# Designing an antibody Fv against a Hyphomicrobiales DNA-binding protein

The target is a DNA-binding protein from Hyphomicrobiales: MSETQKLLREIEEFVRVSPMSETTFGRKAVNDGKLVPRLRAGGSVTLEKAADIRRFIAANAATVAGHSPAVSANRDAEITGGAA

The starting Fv, numbered sequentially along each chain, is: VH: EVQLLESGGGLVQPGGSLRLSCAVSGIDIEFAPINWVRQAPGKGLEWIGIIIVLDVTVYATWAKGRFTISRDNSKNTVYLQMNSLRAEDTAVYYCARAPGEEYKGRGLFLWGQGTLVTVSS VL: DIQMTQSPSSVSASVGDRVTITCQSSPSIDNSFLSWYQQKPGKAPKLLIYEASNLQSGVPSRFSGSGSGTDFTLTISSLQPEDFATYYCGGSSSDSFAFTFGGGTKVEIK

The two are predicted to dock like this:
């Protein structure tokens, strides 16, 4: 499994059990509502963006549990080929 | 066929510790959400917590601090570590998962048969 | 964590009766996060209804779920002998992974 395929799987499984849509995930995590369709089409992200996405998953799970402040993910994202 | 099997229950003294196992067959647990639920004798169901992708865990407020969920992907097994046990922790402990892609929401579709933990002097 | 208040705590009914069980959440929850479970003595719970109103595969059509927001209902249209069991609602808010069960409703032979 490629690193991009692994990241996509992590996003998909998180969204399945969360109240958030794929579009909302992309928007909030990396300010890119088309993140998930782009990864499915064979796009990739930098290692830095992959780390940002994983941190968002961890922080948003805590926020969803009602124990942490909301985490803002309103940063412009740069999506590049590389990990696939 | 996907199956969940709890083990590790038994008799333990108050203040003791116990680790329960949820062995999973038929799927890879690295990505699968697994819940722990307990039921004291004659009482209702009580959600303990969940482990999701990236080993992120979420707990019921009452369980936080005493109970820890973890997993070992090489053994396809999820664990519930219980510390500082009390008489009120006496219960049947279940692991459960949400359905796969064919079902939406967070319904606990698949359950193990449970393992009994008795906390008594 | 959300509150799930289930009523009644028990009901005594005869075969053929219509049984209605209610579950009230505080705060309100999205239908996609509300489910109903059946449990018989000595057995693990079984999912009956997911997303408030969708029947799980293999569940008889006499079971139905309805409601939204804060008020949800499980209905058994004509009680059968195998339906004597304890029923639970369970759910989470749209903002939480945390899950909460209702207190349960025991359906007994009258």
């Amino acid at each position: 499994m490629s690193e991009t395929q692994k990241l996509l799987r992590e996003i998909e499984e998180f969204v399945r059990v969360s109240p958030m849509s794929e579009t909302t995930f992309g928007r909030k995590a990396v300010n890119d509502g088309k993140l998930v369709p782009r990864l499915r089409a064979g796009g990739s992200v930098t290692l830095e963006k992959a780390a940002d996405i994983r941190r968002f998953i961890a922080a948003n799970a805590a926020t969803v549990a009602g124990h942490s402040p909301a985490v803002s993910a309103n940063r412009d994202a740069e999506i590049t080929g590389g990990a696939a | 066929e996907v199956q969940l099997l709890e083990s590790g229950g038994g008799l333990v003294q108050p203040g003791g510790s116990l680790r329960l196992s949820c062995a999973v067959s038929g799927i890879d647990i690295e990505f699968a959400p697994i819940n722990w639920v307990r039921q004291a004798p004659g009482k209702g169901l009580e959600w303990i917590g969940i482990i999701i992708v990236l080993d992120v865990t979420v707990y019921a407020t009452w369980a936080k601090g005493r109970f820890t969920i973890s997993r070992d992907n090489s053994k396809n097994t999820v664990y519930l570590q219980m510390n500082s046990l009390r008489a009120e922790d006496t219960a049947v402990y279940y692991c459960a998962r949400a359905p796969g892609e064919e079902y939406k929401g967070r319904g606990l579709f698949l359950w193990g048969q449970g393992t009994l933990v008795t906390v008594s002097s | 964590d959300i509150q799930m208040t289930q009523s009644p705590s028990s009901v005594s009914a005869s075969v053929g009766d219509r049984v209605t069980i209610t579950c009230q959440s505080s705060p309100s929850i999205d239908n996609s996060f509300l489910s109903w479970y059946q449990q018989k003595p000595g057995k693990a719970p079984k999912l009956l209804i997911y997303e408030a109103s969708n029947l799980q595969s293999g569940v008889p059509s006499r079971f139905s779920g309805s409601g939204s927001g804060t008020d949800f209902t499980l209905t058994i249209s004509s009680l059968q002998p195998e339906d004597f069991a304890t029923y639970y609602c369970g759910g989470s808010s749209s903002d939480s992974f945390a899950f909460t069960f209702g207190g349960g409703t025991k359906v007994e032979i009258k």

Every structure and verdict on binding here comes from computation, not measurement.

## The CDR3 loops and CDR-H2

Is the VL F97L mutant predicted to gain or lose affinity for the target?

It gains predicted affinity and becomes the working design. In CDR-L3, the phenylalanine lies against target F14, V17, S18, A61 and V64, while leucine keeps only V17 and A61. Lost contacts do not explain a gain, though the smaller, more flexible side chain may fit this largely nonpolar patch more easily.

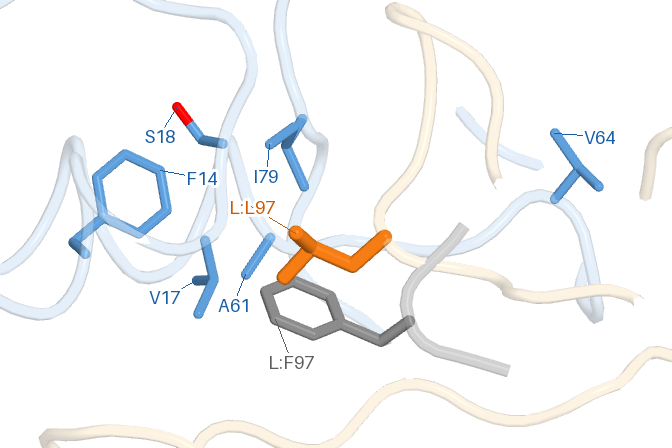
VL F97L, with the old side chain gray and the new one orange, beside target F14, V17, S18, A61 and V64 in blue. The close-ups each come from a single predicted structure, whose polar contacts are dashed; the description keeps to bonds found in a majority of the models.

Do VH A98N, VH K104R and VL D95S together leave predicted binding better or worse than in the working design?

Better, and all three changes are carried forward. In CDR-H3, VH N98 rests on target V17, which alanine only grazes. Where lysine just brushes target R16, VH R104 lies against R16 and P19 and hydrogen-bonds to the backbone of S18 and P19. VL S95 in CDR-L3 gains faint contact with target A62, T63 and V64. The arginine's bonds are a plausible cause, but the pose also moves and no change is tested alone.

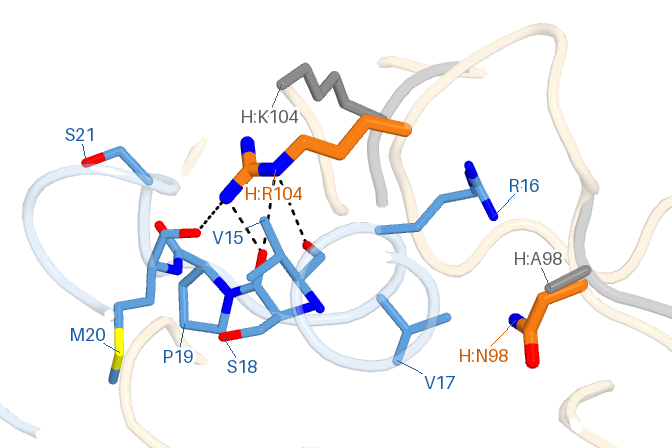
VH K104R and VH A98N, with the target stretch from V15 to S21.

Is the combination of VH L54F, VH R104L and VL S94T predicted to harm or help the complex?

It is very harmful in the model, which finds no reliable pose. In the working design, VH L54 in CDR-H2 sits against target E10, R54 and I57, and VL S94 skims target P19. Phenylalanine may fit that CDR-H2 site poorly, and leucine at VH 104 cannot make arginine's side-chain hydrogen bonds, but the effects cannot be separated.

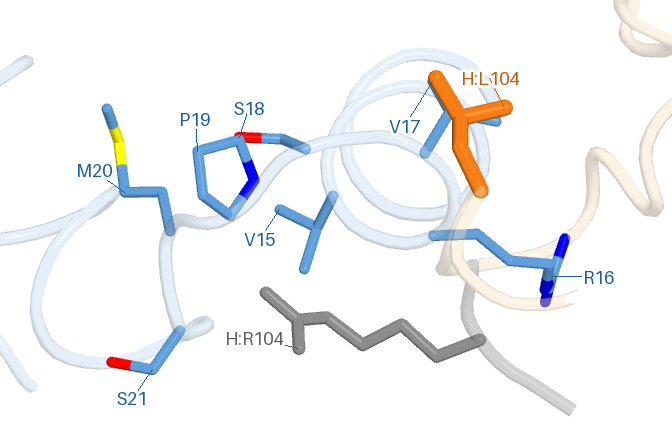
VH R104L laid onto the earlier design's pose, beside target V15 through S21.

Will VH V58R with VH N98S let the modelled Fv engage the target more strongly?

No, far less strongly, and its placement becomes uncertain. Before the changes, VH V58 touches target A61 and VH N98 touches target V17. A long, charged arginine may suit the small nonpolar A61 badly, while serine may be too short to reach V17. Either could be responsible.

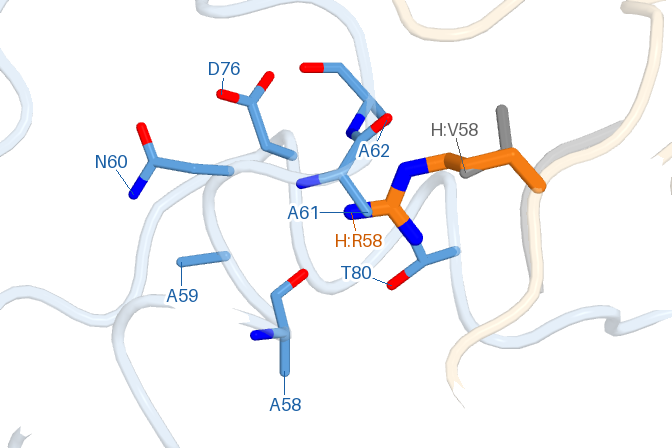
VH V58R laid onto the earlier design's pose, near target A58 through A62.

Is VH R104W alone expected to raise or lower affinity?

It lowers predicted affinity, so arginine stays. Tryptophan leans on target V15 and R16 but gives up the hydrogen bonds to the S18 and P19 backbone. As the Fv shifts, VH L54 loses target E10 and VH R106 loses its bond to the target V17 backbone. This suggests that aromatic bulk cannot replace a guanidinium group that donates hydrogen bonds to backbone carbonyls.

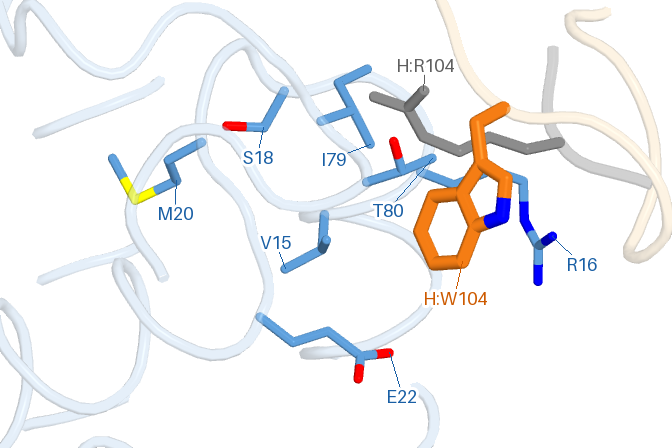
VH R104W with target V15, R16, S18, M20 and E22.

With VH L54D, VH Y59W and VL S93A, is predicted binding better or worse?

Much worse, with no dependable model of the complex. Neither VH Y59 nor VL S93 contacts the target consistently, so suspicion falls on VH L54D, which would put a negative charge beside target E10 and remove nonpolar contact with target I57. Indirect effects of the other two changes remain possible.

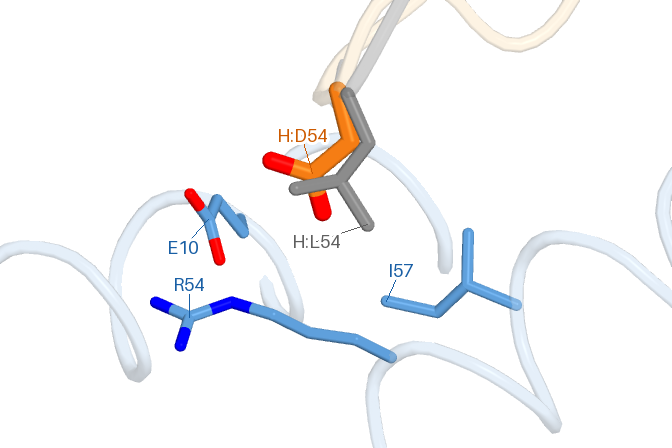
VH L54D laid onto the earlier design's pose, with target E10, R54 and I57.

Is VH V53S harmful or helpful to the modelled complex?

Severely harmful: this single change leaves no trustworthy pose. The CDR-H2 valine rests against E10 and E13 on a target helix. Although those residues are acidic, their side chains have nonpolar stems, which valine probably covers better than a small, polar serine can.

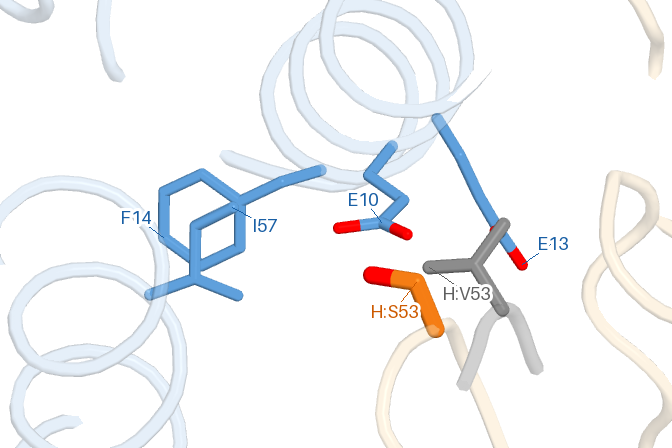
VH V53S among target E10, E13, F14 and I57.

## The VH loops around target R16, V17 and I57

Is VH G105H predicted to make the Fv hold the target more tightly?

No, less tightly, and the mutant is set aside. The CDR-H3 glycine forms a backbone-to-backbone hydrogen bond with target R16, which histidine only brushes. In the altered pose, VH E101 gains a backbone bond to target R16, but VH R106 loses its bond to the target V17 backbone. Glycine may permit a loop shape that histidine disturbs.

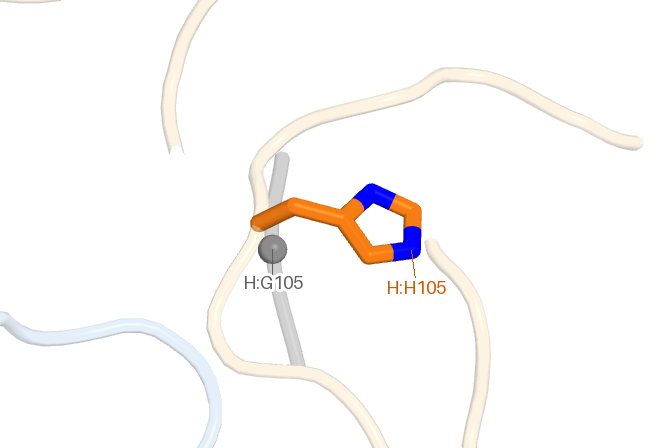
VH G105H, with the old binder laid onto the new pose and no target residue close enough to draw.

Does a mutant carrying VH P33L and VH V56I gain or lose predicted affinity?

It gains, and both changes join the working design. VH L33 in CDR-H1 meets target V17, as proline does. In CDR-H2, valine touches only target A58, whereas isoleucine also reaches I57. The pose adjusts, giving VH E101 a backbone hydrogen bond to target R16 and loosening VH I52 from target F14. Extra nonpolar contact may account for the gain, though neither change can be credited alone.

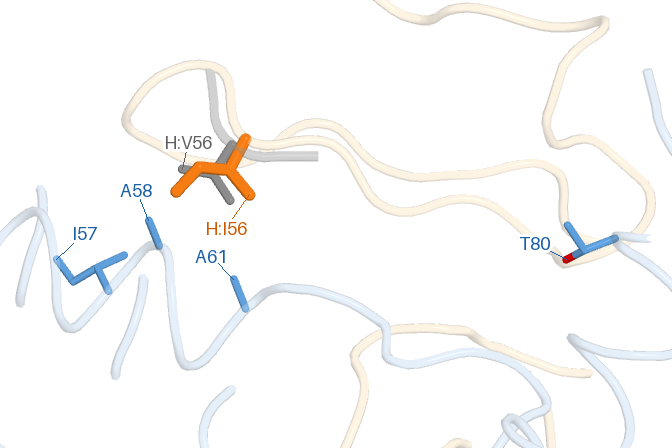
VH V56I with target I57, A58, A61 and T80.

Does VH G100F leave computed binding better or worse than in the working design?

Far worse, and the Fv can no longer be placed with confidence. This CDR-H3 glycine hydrogen-bonds through its backbone to target R16. Such a close approach probably leaves little room for an aromatic ring, or depends on a backbone shape that glycine adopts more easily.

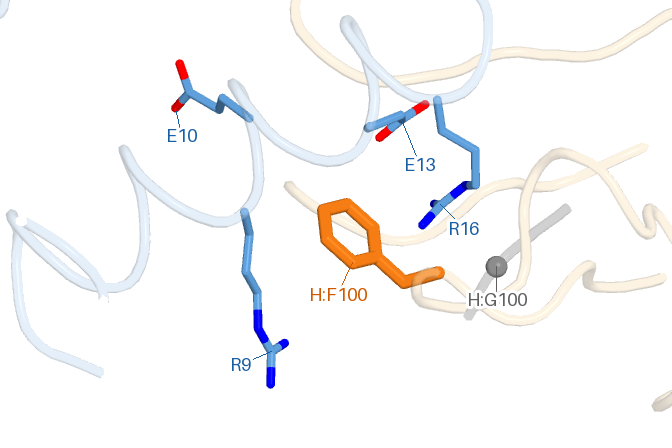
VH G100F near target R9, E10, E13 and R16.

Are VH L54W and VH E101Q together expected to harm or help the complex?

They are predicted to harm it greatly, and no convincing pose emerges. VH E101 bonds to target R16 through its backbone, which glutamine could also do in principle. Tryptophan crowding leucine's place against target E10, R54 and I57 therefore seems the likelier cause, although the lost charge could also matter.

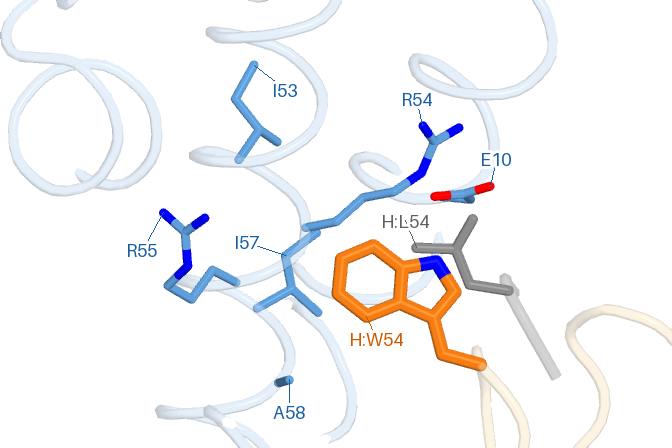
VH L54W with target E10, I53, R54, I57 and A58.

## The interface rim and neighboring VH contacts

Will VH Y103H with VL L34F strengthen the predicted hold on the target?

Yes, and both changes are kept. Tyrosine and histidine at VH 103 alike only graze target R16, and neither residue at VL 34 in CDR-L1 makes lasting target contact. The pose moves, but the contacts do not explain the improvement.

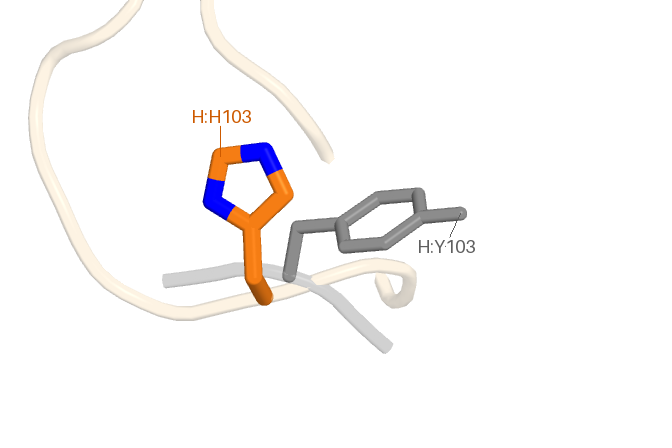
VH Y103H, with the old binder laid onto the new pose and no target residue near enough to show.

Do VH I56T, VH R104S and VL A98P raise or lower predicted affinity?

They lower it sharply, leaving the pose unresolved. In the working design, VH R104 now hydrogen-bonds to the backbone of target V15, S18 and M20, a span serine is unlikely to cover. Threonine adds polarity where VH I56 meets target I57 and A58. VL A98 has no stable contact, but proline could reshape CDR-L3. Any of these changes may contribute.

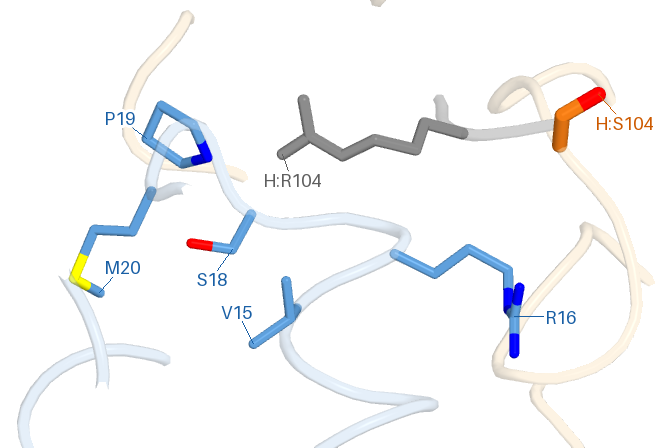
VH R104S laid onto the earlier design's pose, with target V15, R16, S18, P19 and M20.

Is the mutant with VH H103R and VL N54S predicted to bind better or worse?

Neither: modelled binding looks about equal, and the working design stands. Despite a shift in pose, arginine at VH 103 only skims target R16, as histidine does, and VL 54 in CDR-L2 still lacks regular target contact. Their peripheral location may be why these changes are tolerated.

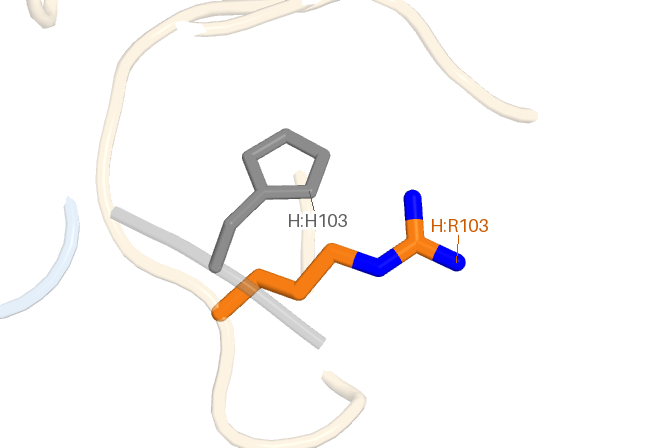
VH H103R, with no target residue close enough to appear.

Is pairing VH L33I with VH I52W harmful or helpful in the model?

Very harmful, with no credible arrangement of the complex. Beforehand, VH L33 presses on target V17, and VH I52 lightly touches target F14 and A61. Tryptophan may overfill that gap, or isoleucine's branching near the backbone may fit poorly at VH 33. This mutant cannot distinguish the two.

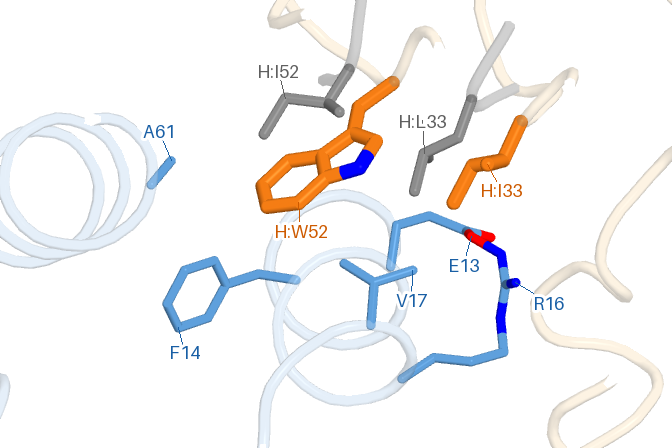
VH I52W and VH L33I with target E13, F14, R16, V17 and A61.

## The whole interface

The best design overall carries VH P33L, V56I, A98N, Y103H and K104R, with VL L34F, D95S and F97L. It is predicted to bind far better than the starting Fv, through a confidently modelled interface.

Its sequence is: VH: EVQLLESGGGLVQPGGSLRLSCAVSGIDIEFALINWVRQAPGKGLEWIGIIIVLDITVYATWAKGRFTISRDNSKNTVYLQMNSLRAEDTAVYYCARNPGEEHRGRGLFLWGQGTLVTVSS VL: DIQMTQSPSSVSASVGDRVTITCQSSPSIDNSFFSWYQQKPGKAPKLLIYEASNLQSGVPSRFSGSGSGTDFTLTISSLQPEDFATYYCGGSSSSSLAFTFGGGTKVEIK

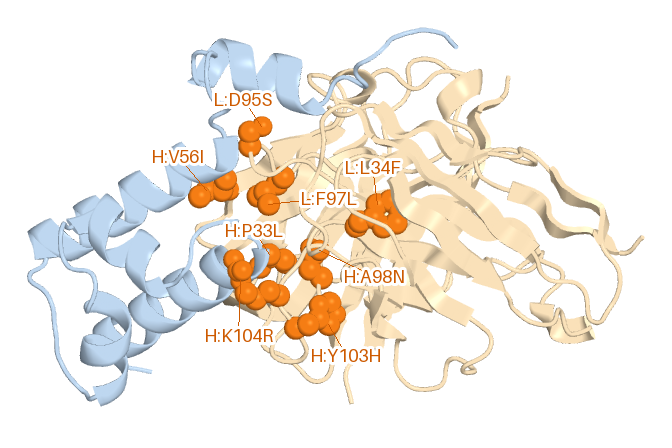
The final complex, with the target pale blue, the binder pale orange and side chains that differ from the start as orange spheres.

The predictions favor a CDR-H3 that hydrogen-bonds along target V15 to M20. That means arginine at VH 104, glycines at VH 100 and 105 bonding to target R16, and the unvaried VH R106 bonding to the target V17 backbone.

Around these bonds, they favor moderately sized aliphatic side chains: leucines at VH 33 and VL 97 on target V17, and VH V53, L54 and I56 across target E10, E13, R54, I57 and A58. VH F31 and VL F33, also never varied, add aromatic contact with the target's N-terminal region and P19, respectively.

The clearest things to avoid are serine at VH 53, tryptophan at VH 104 and bulky replacements for either glycine. Mutants with aromatic or acidic residues at VH 54, tryptophan at VH 52, threonine at VH 56, arginine at VH 58, or leucine or serine at VH 104 are also predicted to bind much worse, though each carries other changes that may share the blame.